# Side-chain swaps in a nanobody against a Campylobacter fetus CDC27 family protein

The starting design is a 113-residue nanobody set against a largely helical site on a CDC27 family protein from Campylobacter fetus, possibly a single domain of it. All structures and binding effects here are model predictions, and experiments might show otherwise.

Target sequence: MIIKYAILLAEEFYKQNDYENAIKWAFTINSIDENEVKGWVIFAKAKYKIGKKEDALTVLNALQEKNISASIEELIEQIKKETL

Starting design: EVQLVESGGGVVQPGGSLRLSCVASRIDFRPAFTAWYRQTPGNQRDWLATIMMGILIRYADSVKGRFTVSRDNAKNTVYLQMNSLRPEDTALYYCRDMYLDYWGQGTLVTVSS

Computed backbone of the complex, before any changes:
């Protein structure tokens, strides 16, 4: 499976508020490339949206520790403040 | 469907060691985000350790320094190495896929004289 199609599907399902399918396609992204940050980010955002705030923060904090990104830091703050 | 299978449980004396394994039923399932839990009768499952991306690892304070989580990519297996075991470590041990929220059936660890 080409990873770019999995990314597009995960992003589209997230935009449509279909968080369960967004998570399934995010899983597919990271099954292809476990280092693809886009998969982990969509997963964390979708997990937050279904009420799993601590799971989302666990993932994002781990990503920040490994890959450091200003966009991940901002996302962490939005989730902590419940403004996402 | 994915089933996670824990193995390696058994009976061991205090101070002993065990290594638990967690393997998915599907070869194409990659354990990118796995956690270990344990449970005693009548209690909630307690989080012990998490491994993400094979290298991003966290431990509960109660097991830090005694338990080590690791992954073997060639075998698609996650391990929990448990050292310096104590009677209070007696429990049913579960692995959990944190991505899709699958649980194994558990493997029993008994630490007894």
């Amino acid at each position: 499976m080409i990873i770019k199609y999995a990314i597009l599907l995960a992003e589209e399902f997230y935009k449509q508020n279909d968080y369960e399918n967004a998570i399934k396609w995010a899983f597919t992204i990271n099954s292809i490339d476990e280092n693809e940050v886009k998969g982990w980010v969509i997963f964390a955002k979708a997990k937050y949206k279904i009420g799993k705030k601590e799971d989302a923060l666990t993932v994002l904090n781990a990503l920040q520790e490994k890959n450091i990104s200003a966009s991940i830091e901002e996302l962490i703050e939005q989730i902590k403040k419940e403004t996402l | 469907e994915v089933q996670l299978v824990e193995s390696g449980g058994g009976v061991v004396q205090p101070g002993g060691s065990l290594r638990l394994s967690c393997v998915a039923s599907r070869i194409d399932f990659r354990p990118a985000f796995t956690a270990w839990y344990r449970q005693t009768p009548g209690n909630q499952r307690d989080w012990l350790a998490t491994i993400m991306m094979g290298i991003l690892i966290r431990y509960a304070d109660s097991v830090k320094g005694r338990f080590t989580v690791s992954r073997d990519n060639a075998k698609n297996t996650v391990y929990l190495q448990m050292n310096s075991l104590r009677p209070e470590d007696t429990a049913l041990y579960y692995c959990r896929d944190m991505y899709l929220d699958y649980w194994g059936q558990g493997t029993l660890v008994t630490v007894s004289s």

Numbering is sequential along each chain and follows no antibody scheme. In CDR1, Phe29 rests on target Phe27, Arg30 hydrogen-bonds to the backbone of target Ser31, and Ala32 and Phe33 meet target Trp40. In CDR2, Met52, Met53, Ile55 and Leu56 cover a stretch including target Trp40, Val59, Ala62 and Lys66. In CDR3, Tyr99 lies among target Phe27, Trp40 and Phe43, with Leu100 also on Phe27. Framework Arg71 forms a salt bridge with target Glu34.

Each variant is built on and compared with the working design, the best one so far.

## M52L, M53R and Y99F

In this variant, predicted recognition of the target is poorer. Arg53 gives up methionine's packing on target Trp40 and Lys66 for polar bonds to Asn30 and Glu34. Leu52 loses target Ala62 and Leu63. Phe99 lacks tyrosine's hydrogen bonds to target Ala26, Asn30 and Gly39, but reaches Ile23. The new polar bonds may not repay the lost packing.

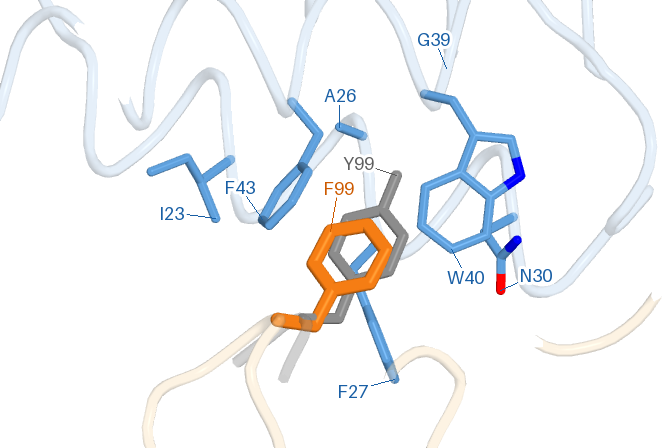
Y99F beside target Phe27, Trp40 and Phe43, with the old side chain gray, the new one orange and target residues blue. In every panel, a dashed line is a polar contact in that particular model; the text goes by what most predictions agree on, which may be fewer bonds.

## M52A, L56V and L100V

Predicted binding goes down, and the model cannot place the binder with confidence. Each swap shortens a hydrophobic side chain, which plausibly thins the cover over target Val59, Ala62 and Phe27.

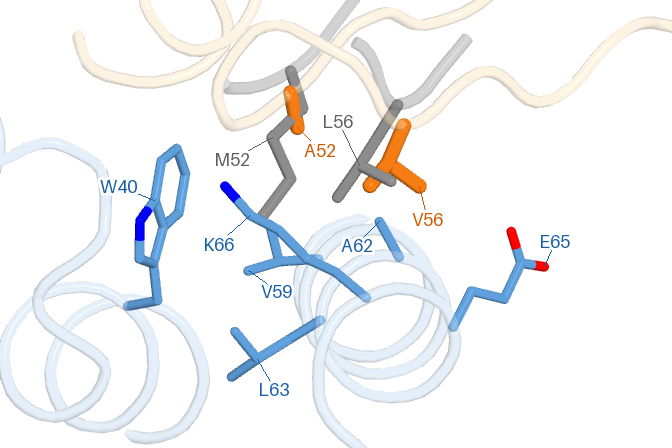
M52A and L56V near target Trp40, Val59, Ala62 and Lys66.

## F29Y, Y99W and L100D

With these swaps, the binder's computed affinity falls. No reliable pose emerges. All three positions touched target Phe27, where aspartate's charge would be a poor partner and a bulkier tryptophan might not fit.

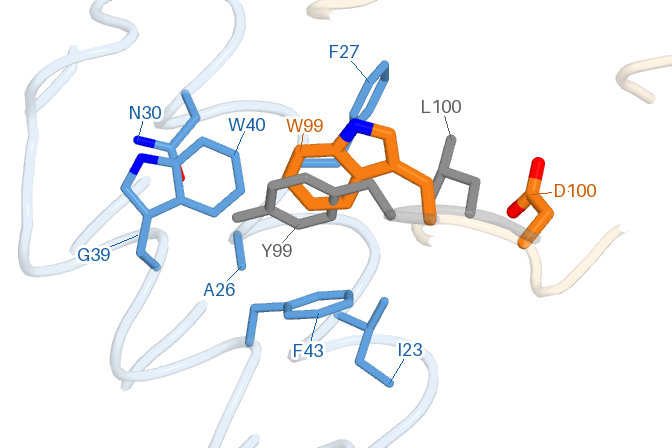
Y99W and L100D near target Phe27, Trp40 and Phe43.

## M52L, I57T and Y99F

This combination leaves the nanobody a stronger binder in the model and becomes the working design. Leu52 packs against target Trp40, Thr58, Val59 and Ala62. Phe99 keeps its aromatic neighbors, adds target Ile23 and hydrogen-bonds through its backbone to Lys47, so the tyrosine hydroxyl appears dispensable. Position 57 makes no steady contact before or after.

The first variant shared M52L and Y99F, which points to M53R as its liability, although I57T could be helping indirectly here.

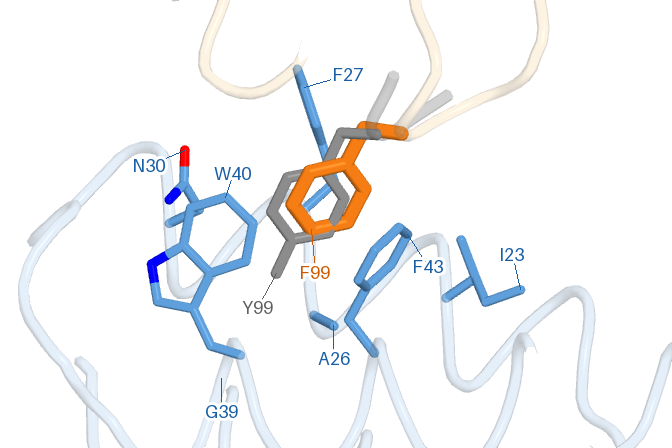
Y99F among target Ile23, Phe27, Trp40 and Phe43.

## A32L and M98L

Modelled recognition of the target is far poorer, and the binding arrangement is uncertain. Ala32 had touched target Trp40, while Met98 bonded to target Lys47 through its backbone. Leucine could make that same bond, so the contacts do not explain the loss.

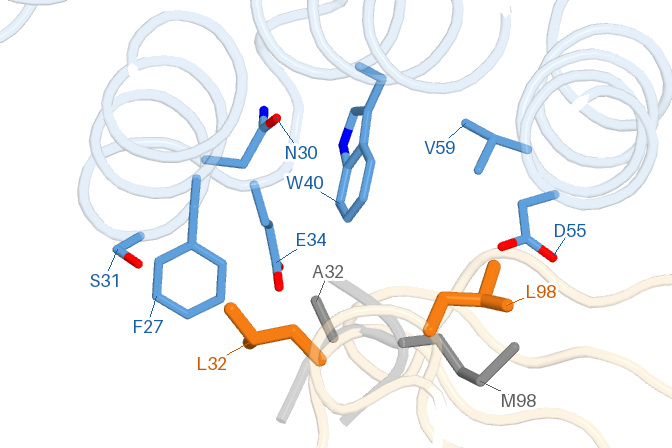
A32L and M98L with target Phe27, Trp40 and Asp55.

## F33L, F99L and L100F

Predicted binding drops sharply, with no dependable pose. Phe33 and Phe99 both lay against target Phe43. Leucine keeps their hydrophobicity but lacks their flat rings, and a new ring at position 100, beside target Phe27, evidently does not compensate.

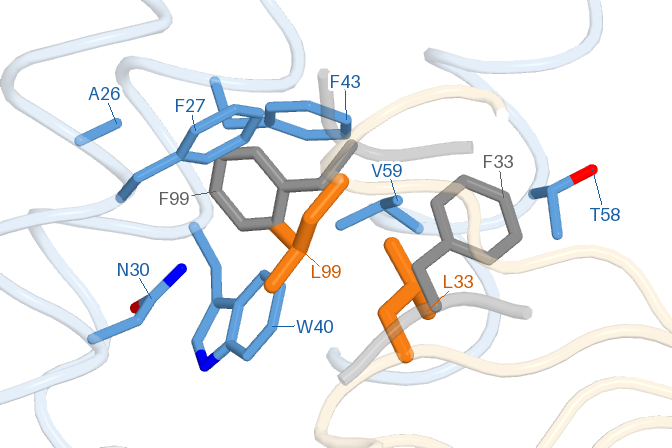
F99L and F33L near target Trp40, Phe43 and Val59.

## F29S, R30K and M53Y

Computed affinity falls a long way, and the binder's placement is unresolved. Ser29 removes the ring that met target Phe27, and Lys30 replaces an arginine bonded to the backbone of target Asn30 and Ser31. Tyr53 puts a rigid ring where flexible methionine met target Trp40 and Leu63. Any of these could contribute.

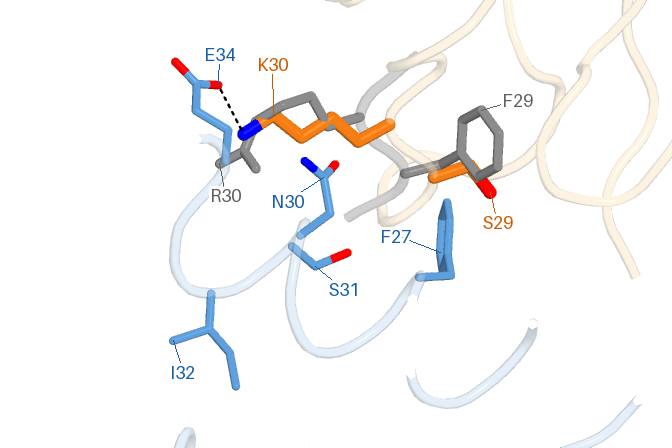
R30K and F29S near target Phe27, Ser31 and Glu34.

## A32L and L56S

This pair makes a much stronger predicted binder and is carried forward. Where Ala32 reached only target Trp40, Leu32 also packs against Phe27, Asn30 and Glu34, apparently filling unused space. Ser56 only grazes target Ala62, and binder Arg30 loses its hydrogen bonds to the target backbone.

Leu32 is the likelier source of the gain, though it is not tested alone. Its presence here also casts suspicion on M98L in the earlier pairing.

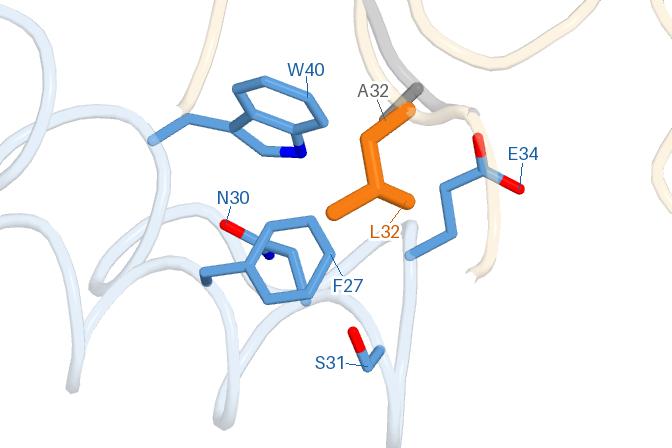
A32L among target Phe27, Asn30, Glu34 and Trp40.

## F33Y, R58G and L100V

Predicted recognition is much poorer, and no trustworthy pose is found. Tyr33 adds a hydroxyl to a ring that sat against target Phe43, Thr58 and Val59, where burying it could be costly. Gly58 removes a salt bridge to target Glu65, and Val100 shortens the reach toward target Lys24 and Phe27.

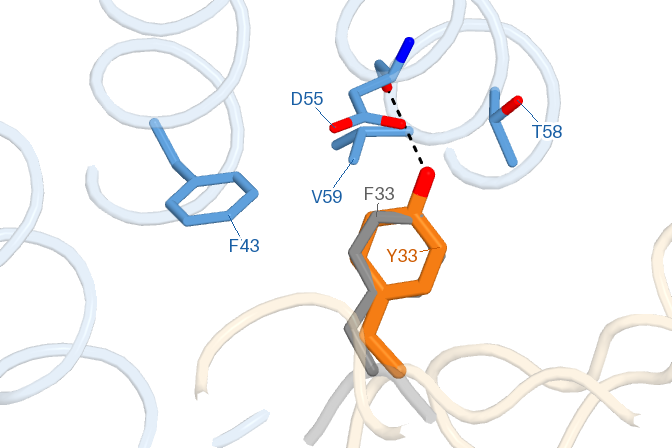
F33Y beside target Phe43, Thr58 and Val59.

## R30K, G54R and S56T

Modelled binding goes up, and this becomes the working design. Lys30 rests on target Ser31, giving up arginine's salt bridge to Glu34. Arg54 packs against that glutamate and makes a backbone hydrogen bond with it, where glycine scarcely made contact. Thr56 hydrogen-bonds to target Lys66.

Binder Phe33 also picks up target Trp40, and Met53 adds Val59 and Ala62. The gain may come from this closer fit as well as from the new polar bonds.

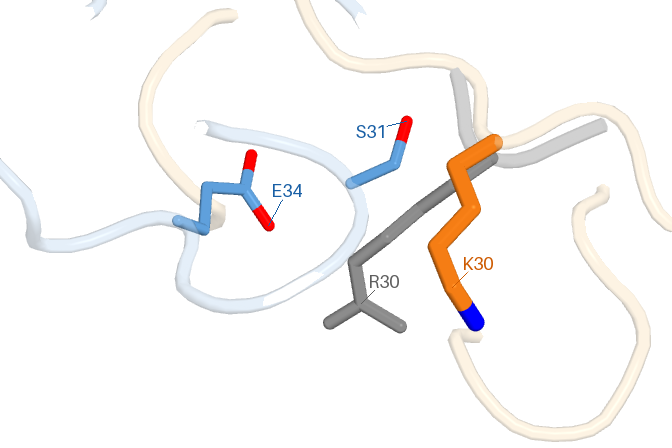
R30K near target Ser31 and Glu34.

## K30R, F33A and R58S

Expected affinity falls steeply. Ala33 just brushes target Trp40 and abandons Phe43, Thr58 and Val59. Ser58 touches target Ala62 but cannot replace the salt bridge to Glu65, and Arg30 only skims target Phe27 and Ser31. Binder Leu32 also loses target Trp40, suggesting that the disruption spreads along CDR1.

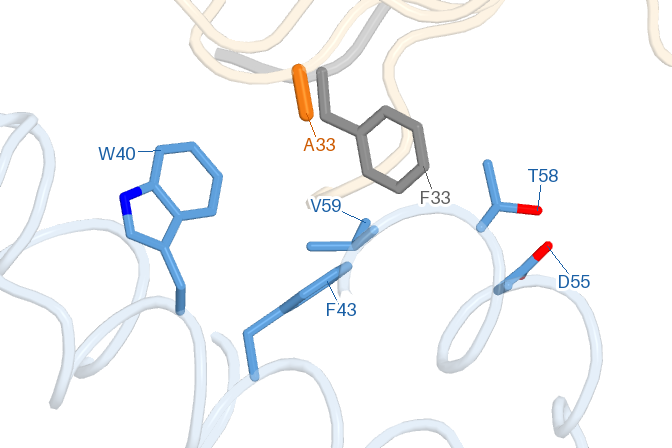
F33A with target Trp40, Phe43, Thr58 and Val59.

## F33M, R54Q and L100R

These swaps leave a far weaker predicted binder without a settled pose. Met33 replaces the ring between target Trp40 and Phe43 with a flexible chain. Gln54 removes a positive charge near target Glu34, while Arg100 introduces one beside target Phe27. Each is a plausible cost.

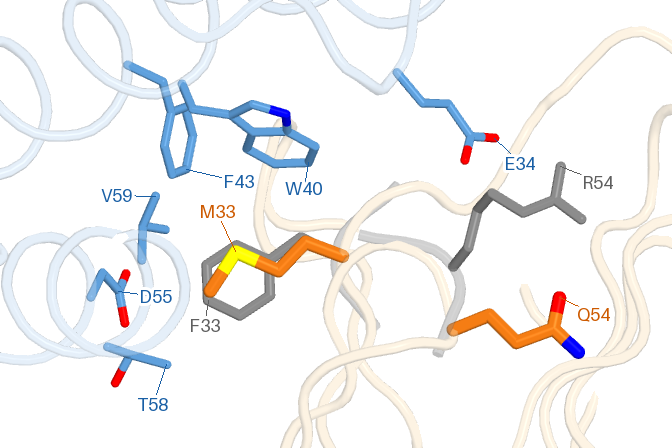
F33M and R54Q near target Glu34, Trp40 and Phe43.

## L52R, F99M and L100V

Computed recognition is far poorer, and the model offers no firm placement. Arg52 brings charge to the nonpolar target Val59 and Ala62. Met99 removes the ring from the aromatic cluster of target Phe27, Trp40 and Phe43, and Val100 probably covers less of Phe27.

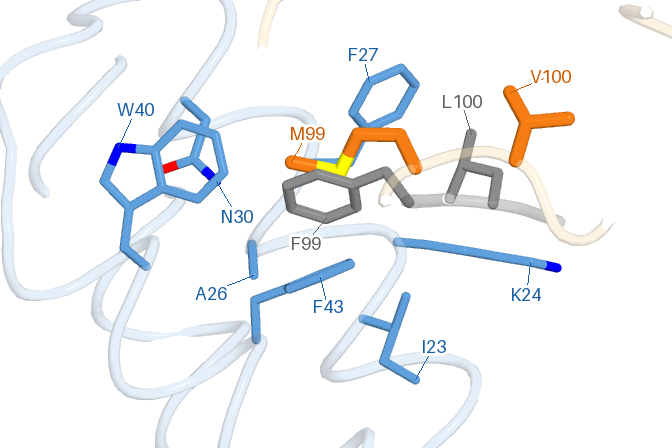
F99M and L100V near target Phe27, Trp40 and Phe43.

## L32I and L100Q

Predicted binding goes down markedly. Ile32 touches the same target residues as leucine, whereas polar Gln100 only glances off target Lys24 and Phe27. Binder Phe99 also loses target Ile23. Loosened CDR3 packing is the more visible explanation, though isoleucine's different branching may matter too.

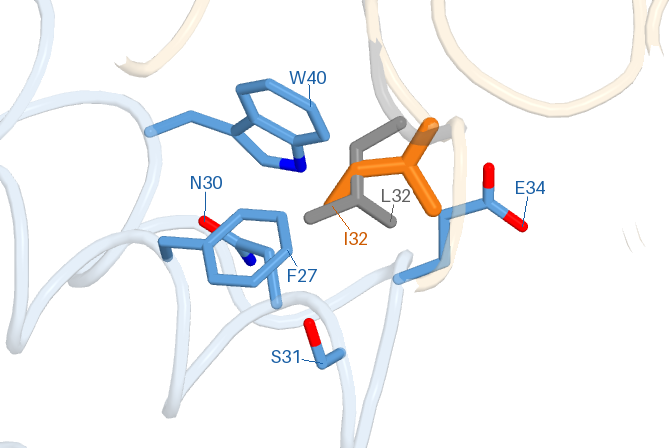
L32I among target Phe27, Asn30, Glu34 and Trp40.

## M53I and L100G

The binder's modelled affinity falls substantially. Met53 spanned target Trp40, Val59, Ala62, Leu63 and Lys66, but the shorter Ile53 meets only Glu34 and Trp40. Gly100 lets go of target Phe27, and neighboring Phe99 loses target Ile23 and Ala26. Both loops appear to give up useful hydrophobic packing.

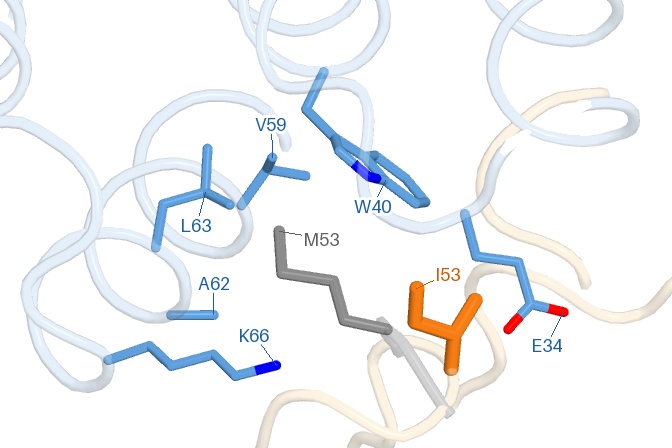
M53I with target Glu34, Trp40, Val59 and Leu63.

## K30S and F33Q

This pair yields a much weaker binder in the prediction, with its position left in doubt. Ser30 shortens the side chain that rested on target Ser31. Gln33 puts a polar amide against target Trp40, Phe43 and Val59, probably the greater mismatch.

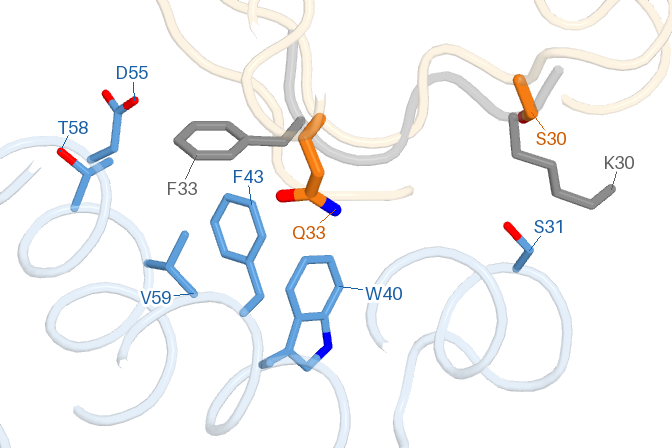
F33Q and K30S near target Ser31, Trp40 and Phe43.

## L32Y, L52Y and R58W

Predicted recognition is much poorer, and the pose shifts. Tyr32 retains only target Phe27, while Tyr52 leaves target Val59 and Ala62 for Asn30 and Trp40. Trp58 trades the salt bridge with target Glu65 for contacts with Trp40, Thr58 and Ala62. The larger rings seem to displace the binder, pulling its Phe29 off target Phe27 and its Phe33 off Trp40.

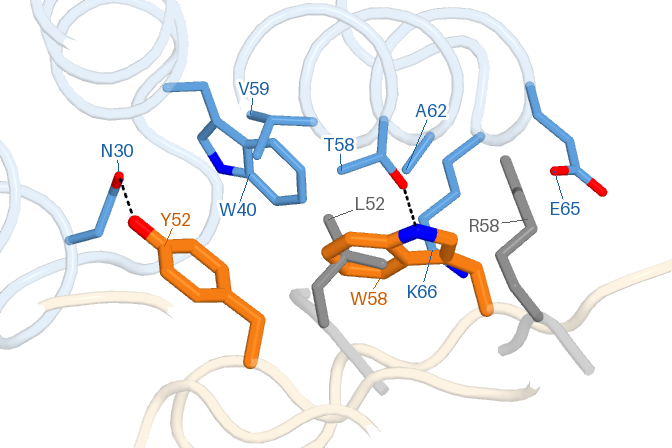
L52Y and R58W with target Asn30, Trp40, Ala62 and Glu65.

## L52M, R58V and M98I

Computed binding goes down heavily. Met52 keeps target Val59 and Ala62 and adds Trp40. Ile98 preserves the backbone bond to target Lys47 and touches Asp55. Val58 makes no lasting contact, so the salt bridge to target Glu65 is the clearest loss. Binder Arg96 also pairs with target Asp55 but comes close to the like-charged Lys47, leaving the cause uncertain.

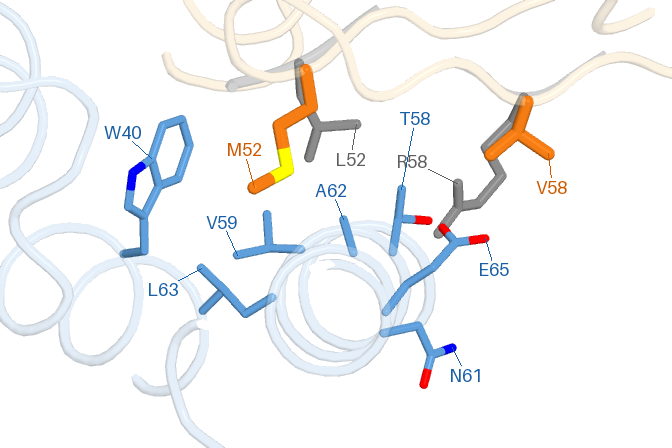
L52M and R58V near target Trp40, Val59, Ala62 and Glu65.

## The resulting design

The best design overall is the one reached with R30K, G54R and S56T. Relative to the start, it carries R30K, A32L, M52L, G54R, L56T, I57T and Y99F. It is predicted to bind far better, with a confidently modelled interface.

Final design: EVQLVESGGGVVQPGGSLRLSCVASRIDFKPLFTAWYRQTPGNQRDWLATILMRITTRYADSVKGRFTVSRDNAKNTVYLQMNSLRPEDTALYYCRDMFLDYWGQGTLVTVSS

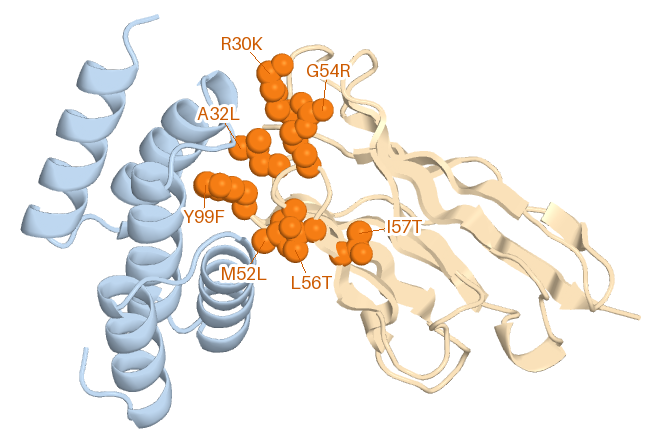
The whole final complex, with the target pale blue, the binder pale orange and side chains that differ from the start as orange spheres.

## What this target wants from a binder

The predictions favor close hydrophobic packing around target Phe27, Trp40, Phe43 and Val59. Binder Phe33 and Phe99 supply the rings, Leu32 fills the space between target Phe27 and Trp40, and Phe29 and Leu100 cover Phe27. In CDR2, Leu52 and the long, flexible Met53 suit the surface around target Val59 and Ala62.

Around that core, the predictions favor polar partners: binder Arg58 for target Glu65, Arg54 and Arg71 for Glu34, Thr56 for Lys66, and the backbone of residues 98 and 99 for Lys47. Binder positions 30 and 56 tolerate some change.

They disfavor shrinking the core side chains, putting charge among them, or crowding positions 32 and 52 with rings. Every variant that replaces Phe33, Met53, Arg58, Met98 or Leu100 fares worse. Because swaps always come in groups, these are recurring patterns, and the cost of any single swap remains an inference.